Editing an antibody Fv against CopZ

The target is the copper resistance protein CopZ from Pseudomonadota: MPTFDVRGMTCGHCVKAVTASIHELDPAARVDVDLAGGVVKVESDRPAEAIANAIVEAGYEARPVS

The starting antibody Fv is: VH: EVQLVESGGGLVQPGGSLRLSCAASGFTLNNVKMNWVRQAPGKGLEWVSYINTSIGITYYADSVKGRFTISRDNAKNSLYLQMNSLRAEDTAVYYCARDPPPGADNRSYGHWGQGTLVTVSS VL: DIQLTQSPSSLSASVGDRVTITCQASQDDDFILNWYQQKPGKAPKLLIYDDSTLKTGVPSRFSGSGSGTDFTFTISSLQPEDIATYYCQQDNFTPPLTFGGGTKVEIK

In silico complex, binder last:
Amino acid sequence: MPTFDVRGMTCGHCVKAVTASIHELDPAARVDVDLAGGVVKVESDRPAEAIANAIVEAGYEARPVS
Amino acid sequence: EVQLVESGGGLVQPGGSLRLSCAASGFTLNNVKMNWVRQAPGKGLEWVSYINTSIGITYYADSVKGRFTISRDNAKNSLYLQMNSLRAEDTAVYYCARDPPPGADNRSYGHWGQGTLVTVSS
Amino acid sequence: DIQLTQSPSSLSASVGDRVTITCQASQDDDFILNWYQQKPGKAPKLLIYDDSTLKTGVPSRFSGSGSGTDFTFTISSLQPEDIATYYCQQDNFTPPLTFGGGTKVEIK
Repeated sequence: MPTFDVRGMTCGHCVKAVTASIHELDPAARVDVDLAGGVVKVESDRPAEAIANAIVEAGYEARPVS
Repeated sequence: EVQLVESGGGLVQPGGSLRLSCAASGFTLNNVKMNWVRQAPGKGLEWVSYINTSIGITYYADSVKGRFTISRDNAKNSLYLQMNSLRAEDTAVYYCARDPPPGADNRSYGHWGQGTLVTVSS
Repeated sequence: DIQLTQSPSSLSASVGDRVTITCQASQDDDFILNWYQQKPGKAPKLLIYDDSTLKTGVPSRFSGSGSGTDFTFTISSLQPEDIATYYCQQDNFTPPLTFGGGTKVEIK
């Protein structure tokens, strides 16, 4: 399950913002956001780079963790 | 410093076409979400179109769907709005904008260009 | 789509007065609300985003509050340079974005 280290998620609406951006890329993705830990886990067939780009487009910094 | 500069407005007859440009500086336009918003004289703000520049997904207001096309050129760091079959009700100042994400304090978001005037008149 | 009803459509107040503008959404869908200031002939300028967060460089006399469907924008002490039209705007992280009808603020 691809995991991303995400910076800049400082509020409750950040979860919906990130989730919506990933769903624009892959509507079937399962997205788990750990706001306090700054971690996003994504179940998707899309490449990790595309998922990281979706998080960046939502307004945050993202790096794959692995 | 972030700037958005719209251009390409002018006077055009009904049924005509016009292409608006939005030059971005201070950020790269290859992985962002961008909007066009317009304002008719003396009226409020109306959303027109959206693009996700990374994956190319676009959306349009019902009033412009089928007539307007949003696009970008990453090499020129520019956003475009192609407007066809123009009508009098399309007369407005057109802005390009990058809306702020929640929770982020950033200088790259919440910026609008100065606008470009489109007048559709016989 | 989320419709925003902004009240009042115009107001007139004295320098130093507290000014309050409301924005009511047609439904609660956990969207964010932004507030913009627009002076005649100028582009809208973001003042407040994510319901209550003040954009960097915006004077502290401006504030936003509320949640769900009921949002309030406040100028704690009106200044002459605050003459403008103010707009609320919702972002539900998918298009369309929608705007309130605007509130024109004047000095009497």

All structures and binding effects described here are computed predictions, not measurements.

The first variant is L:D50N/L:N92S (H: and L: mark the antibody's heavy and light chains, each numbered sequentially; target residues have no prefix). Predicted binding after these edits is weaker. L:Asp50 hydrogen bonds to His13 and L:Asn92 to Lys16, whereas their replacements only graze the target. L:Asp51 picks up His13 and L:Asp29 forms a salt bridge with Lys16, apparently without making up the difference. The starting design remains the parent sequence, the best so far, on which new edits are made.

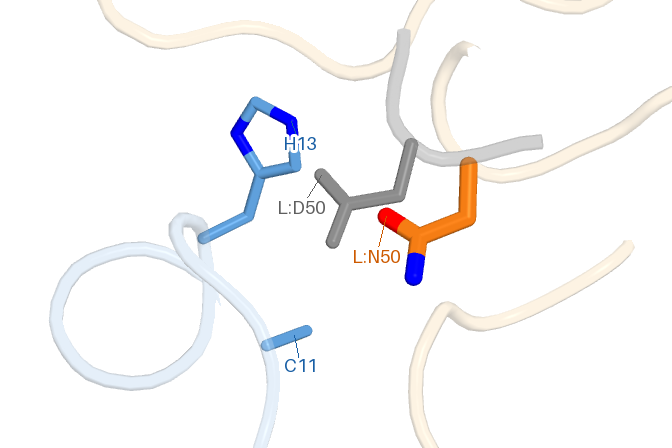
L:D50N beside Cys11 and His13, with the old side chain in gray, the new one in orange and target residues in blue. These views use one predicted model apiece and draw its polar contacts as dashes; the discussion ignores those that don't recur across predictions.

In terms of predicted binding, H:I57H/L:D30G is neither a gain nor a loss, so the parent sequence stays. Histidine rests against Glu24 as H:Ile57 does. Glycine gives up the hydrogen bond from L:Asp30 to His13, while L:Asp29 gains a salt bridge with Lys16, which may compensate.

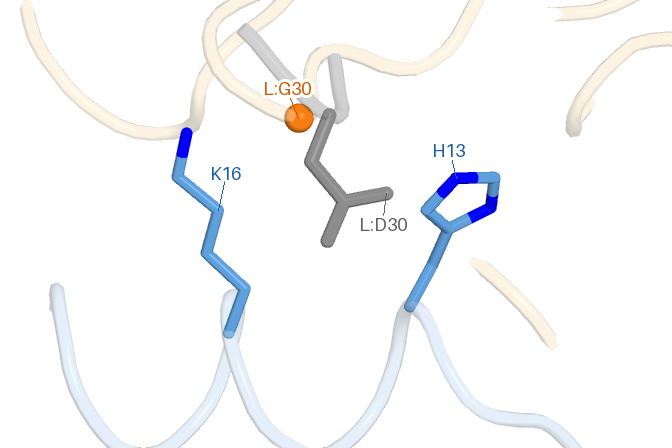
L:D30G beside His13 and Lys16.

I'd call H:Y59F/L:D51H a loss for predicted binding. Either aromatic ring at H:59 only brushes Glu24, and histidine loses the faint contact of L:Asp51 with His13. These local changes explain little, though elsewhere H:Lys33 loses its hydrogen bond to Ser21.

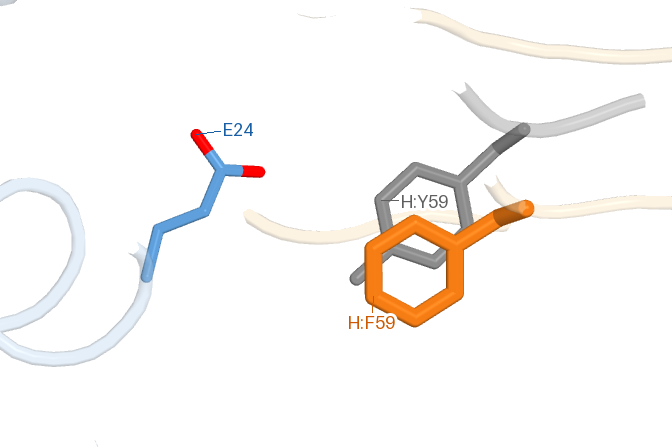
H:Y59F beside Glu24.

The modelled effect of H:Y59G/H:P102F is a large drop in target engagement. H:Pro102, in the third heavy-chain loop, nestles against Cys11, His13 and Ala17, and its backbone hydrogen bonds to Tyr60. Phenylalanine may be too bulky there, and glycine may loosen the second loop, but the variant yields no reliable structure in which to check either idea.

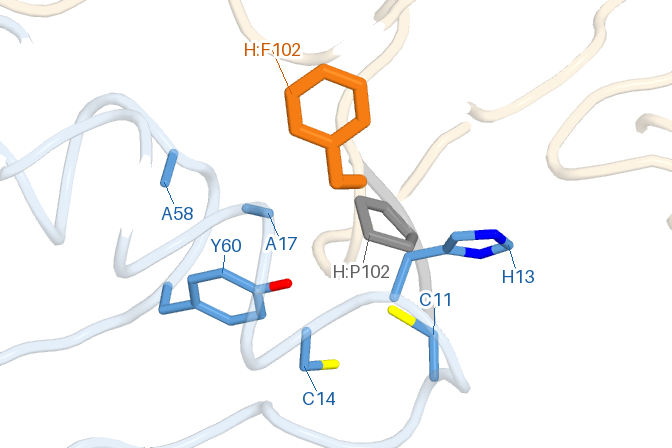
H:P102F among Cys11, His13, Cys14, Ala17, Ala58 and Tyr60.

Against the target, H:S54K/H:P101S is predicted to perform worse than the parent sequence. H:Ser54 hydrogen bonds to Glu57 through both backbone and side chain, while lysine scarcely meets that acid despite its opposite charge. Serine at H:101 also loses the proline's close fit against Gly59. Either loss could be responsible.

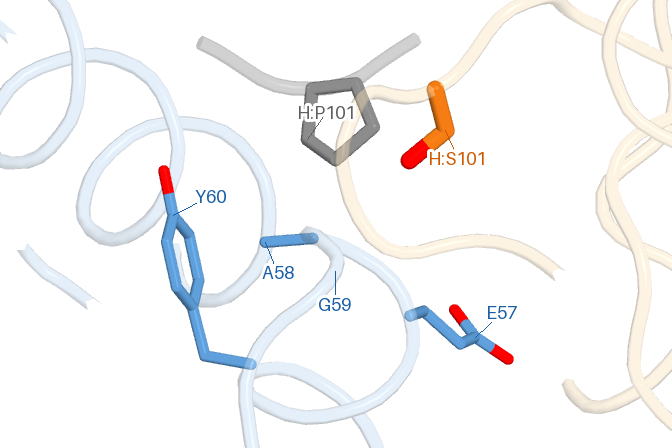
H:P101S beside Glu57, Ala58, Gly59 and Tyr60.

With H:Y50W/L:D30F, the binder's predicted hold on the target loosens sharply. H:Tyr50 hydrogen bonds to Glu24 and L:Asp30 to His13. Larger, less polar side chains plausibly disrupt these pairings, but the modelled complex is too uncertain to show what replaces them.

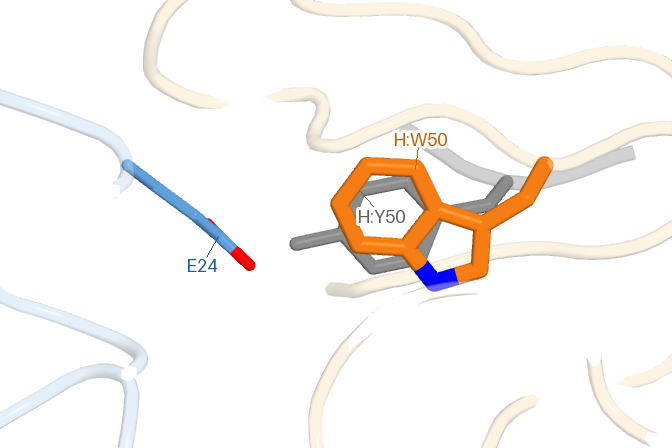
H:Y50W beside Glu24.

Binding after H:Y50A/L:D29E is predicted to be weaker. Glutamate at L:29 keeps the backbone hydrogen bond to Lys16, but alanine loses both the packing and the hydrogen bond of H:Tyr50 with Glu24. Although H:Tyr59 steps in to bond with Glu24, the bonds from H:Lys33 to Ser21 and H:Asn52 to Glu57 disappear. This suggests that H:Tyr50 supports a wider polar network.

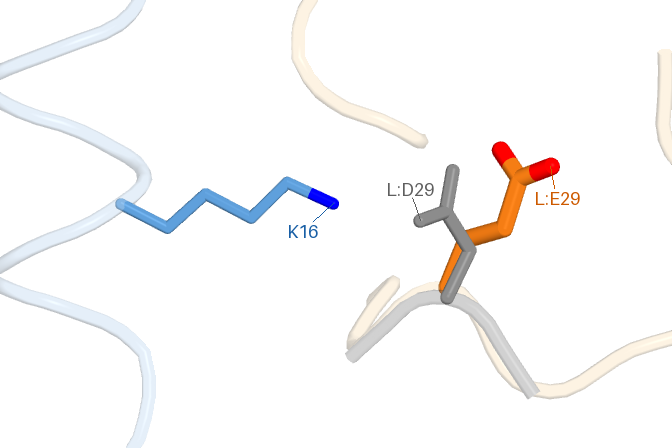
L:D29E beside Lys16.

In terms of computed binding, H:P101V/H:Y109G is a step backward. Valine keeps the proline's contact with Gly59 and adds Ala58, but glycine removes the H:Tyr109 ring that also lies against Gly59. Farther away, H:Lys33 loses its salt bridge with Glu24. Removing a proline and adding a glycine may also leave the third heavy-chain loop too flexible.

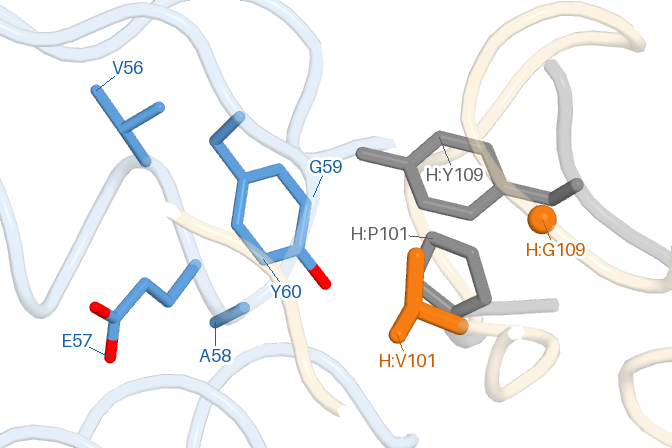
H:P101V/H:Y109G beside the target stretch from Val56 to Tyr60.

I'd call H:N31V/H:N52G a setback for predicted binding. H:Asn31 lies against Asn53 and Glu57 and bonds to the Asn53 backbone, while H:Asn52 hydrogen bonds to both Glu24 and Glu57. Valine and glycine lack polar side chains and make only glancing contacts. Their separate costs cannot be told apart here.

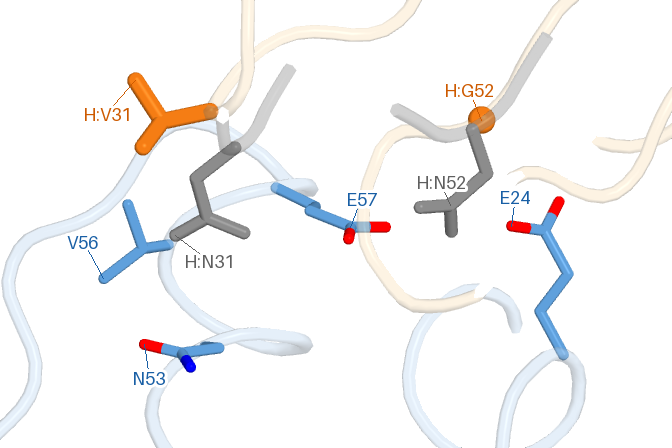
H:N31V/H:N52G beside Glu24, Asn53, Val56 and Glu57.

The effect of H:N31P on modelled target engagement is an improvement. Proline, in the first heavy-chain loop, gives up the hydrogen bond to the Asn53 backbone but sits against Val56 as well as Asn53 and Glu57. Its compact ring probably fits this helix surface and steadies the loop. Being nonpolar may not suffice, since valine makes no such fit in the preceding paired variant. H:N31P joins the parent sequence.

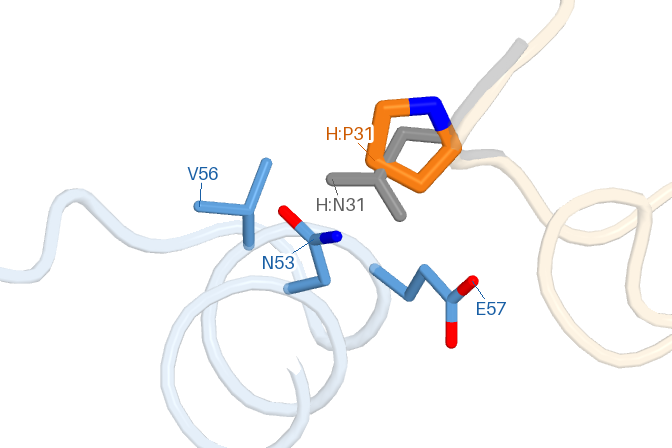
H:N31P beside Asn53, Val56 and Glu57.

Against the target, H:K33R performs worse than the new parent sequence in the prediction. H:Lys33 hydrogen bonds to Ser21, forms a salt bridge with Glu24 and leans on Glu57. Arginine keeps the charge but only skims the two glutamates. This lone edit suggests that the site needs a precisely placed charge, which the broader guanidinium group fails to deliver from here.

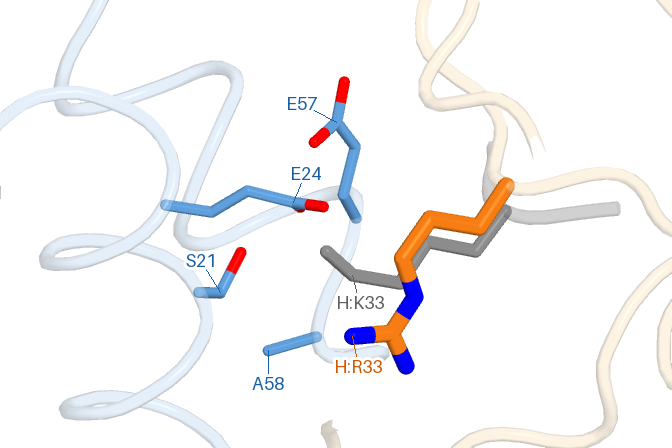
H:K33R beside Ser21, Glu24, Glu57 and Ala58.

With L:D29W/L:D50H, the modelled hold on the target loosens greatly. Tryptophan preserves the backbone bond to Lys16, but histidine loses the bond from L:Asp50 to His13. H:Pro102 also comes away from Cys11, His13 and Tyr60. The larger light-chain residues may be disturbing that heavy-chain loop.

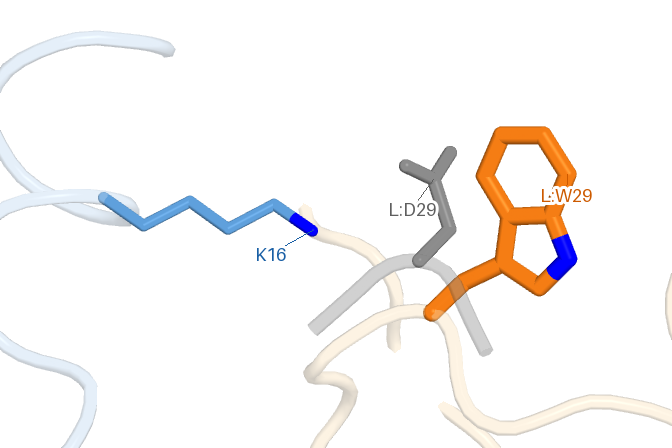
L:D29W beside Lys16.

Predicted binding after L:F93W is much weaker. L:Phe93, in the third light-chain loop, covers Lys16 and Ala17, and tryptophan keeps both while reaching His13 and Ala20. The contacts do not explain the drop. The larger ring may fit with strain, and touching more of the target is evidently no guarantee of a better design.

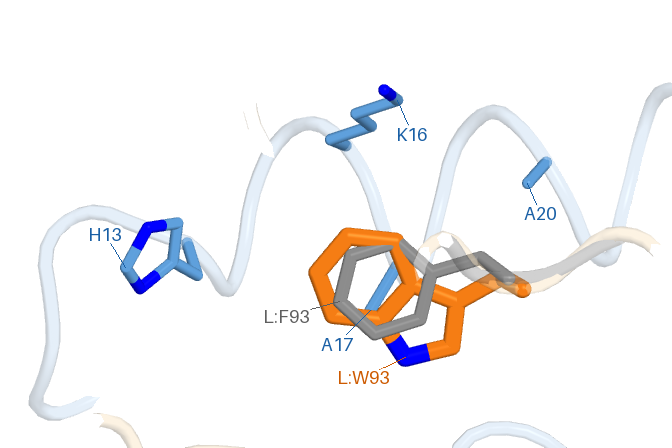
L:F93W beside His13, Lys16, Ala17 and Ala20.

In terms of predicted binding, H:N52K/H:P100A is an improvement over the parent sequence. Where H:Asn52 offers neutral hydrogen bonds to Glu24 and Glu57, lysine forms a salt bridge with Glu24, bonds to the side chain and backbone of Ser21, and lies along Glu57. It takes over from H:Lys33, which loses its contacts with these residues, while H:Thr53 and H:Ser54 gain hydrogen bonds to Glu57. H:52 may therefore be a better place from which to reach this acidic patch. Neither residue at H:100 has a lasting target contact, but an indirect contribution remains possible. Both edits are carried forward.

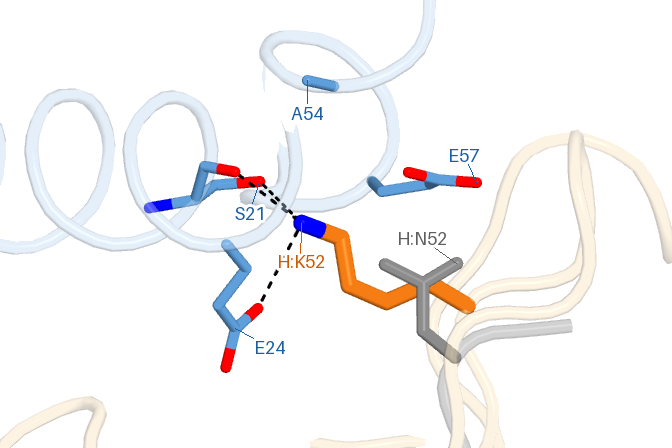
H:N52K beside Ser21, Glu24, Ala54 and Glu57.

I'd call H:D99N/L:P95T neutral for predicted binding. H:Asp99 only brushes Glu57, as L:Pro95 does Glu24, and neither replacement stays in contact with the target. Little seems to be at stake in those contacts, and the edits are not kept.

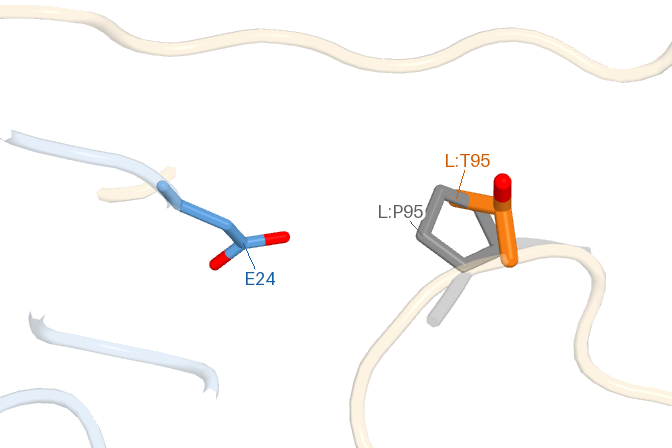
L:P95T beside Glu24.

The computed effect of H:D99S/L:D50T is better target engagement. Serine makes no lasting contact, and threonine trades the hydrogen bond to His13 for light touches on Cys11 and His13. Elsewhere, H:Ile57 gains contact with Leu25 and H:Pro102 loses Cys11. These changes offer no clear explanation. Removing negative charge near a partly acidic surface might help, but earlier variants that neutralize either aspartate bring no gain, so the particular replacements or their combination may matter. Both edits enter the parent sequence.

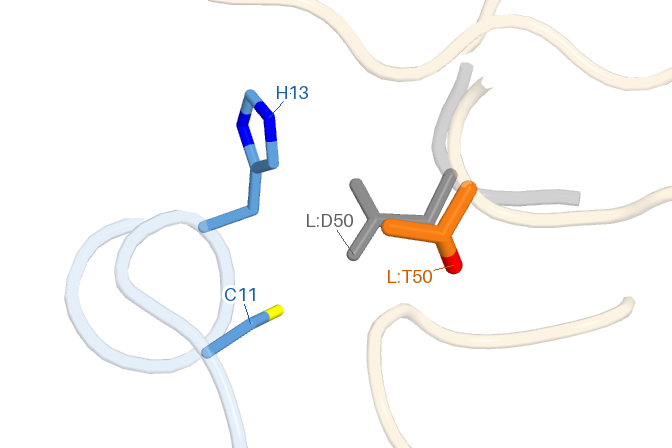
L:D50T beside Cys11 and His13.

Against the target, H:S54L/L:F93V is predicted to perform far worse than the parent sequence. Leucine keeps the backbone bond to Glu57 and touches Asn53 and Ala54, but lacks the hydroxyl with which H:Ser54 also holds Glu57. Valine still meets Lys16 and Ala17, though with a smaller side chain. H:Tyr50 loses its bond to Glu24 and H:Lys52 its bonds to Ser21, suggesting a disturbed polar network, for which either edit could be to blame.

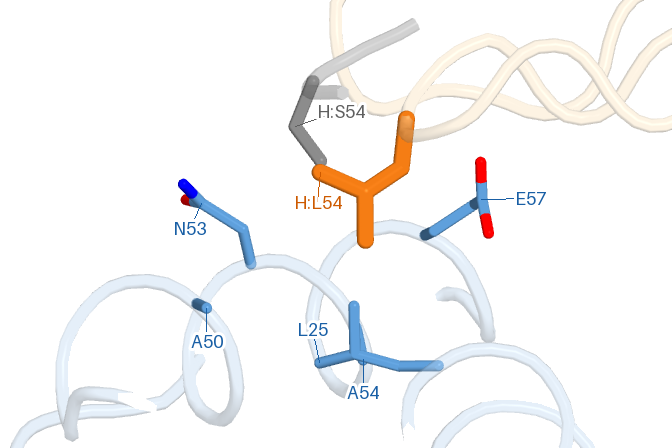
H:S54L beside Leu25, Ala50, Asn53, Ala54 and Glu57.

With H:Y59M/L:D51S, the predicted hold on the target is essentially unchanged. Methionine rests on Glu24 as H:Tyr59 does in the current parent sequence, and serine loses only a marginal contact with His13. Both positions seem to tolerate these replacements, which are not carried forward.

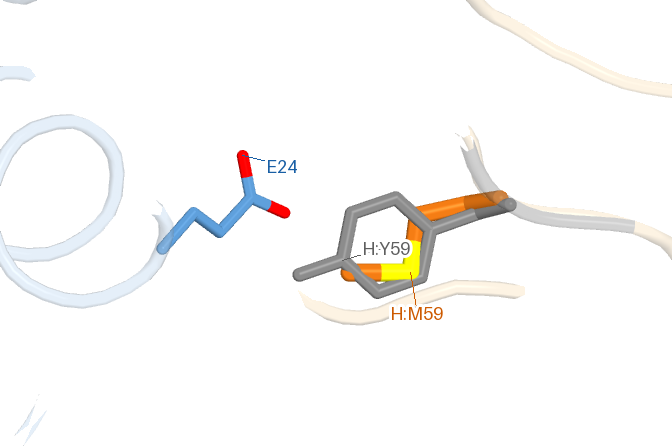
H:Y59M beside Glu24.

The best design overall carries H:N31P/H:N52K/H:D99S/H:P100A/L:D50T and is predicted to bind far better than the start, with a confidently modelled interface. Its sequence is: VH: EVQLVESGGGLVQPGGSLRLSCAASGFTLNPVKMNWVRQAPGKGLEWVSYIKTSIGITYYADSVKGRFTISRDNAKNSLYLQMNSLRAEDTAVYYCARSAPPGADNRSYGHWGQGTLVTVSS VL: DIQLTQSPSSLSASVGDRVTITCQASQDDDFILNWYQQKPGKAPKLLIYTDSTLKTGVPSRFSGSGSGTDFTFTISSLQPEDIATYYCQQDNFTPPLTFGGGTKVEIK

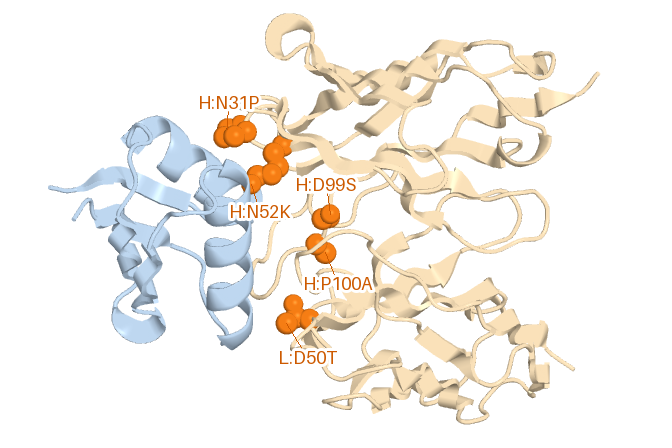
The final complex, with CopZ in pale blue, the binder in pale orange and the side chains that differ from the start as orange spheres.

The predictions favor a binder that meets Ser21, Glu24 and Glu57 of CopZ with a well-placed positive charge surrounded by hydrogen bond donors. Here that means lysine at H:52, tyrosine at H:50 and a small hydroxyl side chain at H:54. Next to them, proline at H:31 suits the helix surface formed by Asn53, Val56 and Glu57.

Across the rest of the site, they favor rings of the right size: H:Pro102 against His13, Cys14 and Ala17, H:Pro101 and H:Tyr109 over Gly59, and L:Phe93 on Lys16 and Ala17. The binder's backbone adds hydrogen bonds to Thr10, Lys16 and Tyr60, while L:Asp30 and L:Ile32 meet His13. Small, neutral residues at H:99, H:100 and L:50 belong to the best combination, although none is tested alone.

The clearest things to avoid are arginine at H:33 and tryptophan at L:93, each of which weakens predicted binding by itself despite looking conservative. Paired edits also argue, less directly, against large side chains at H:54, replacing H:Tyr50, and stripping the contacting rings from the third heavy-chain loop. On this target, the predictions reward the placement and fit of a side chain more than extra bulk or matching charge alone.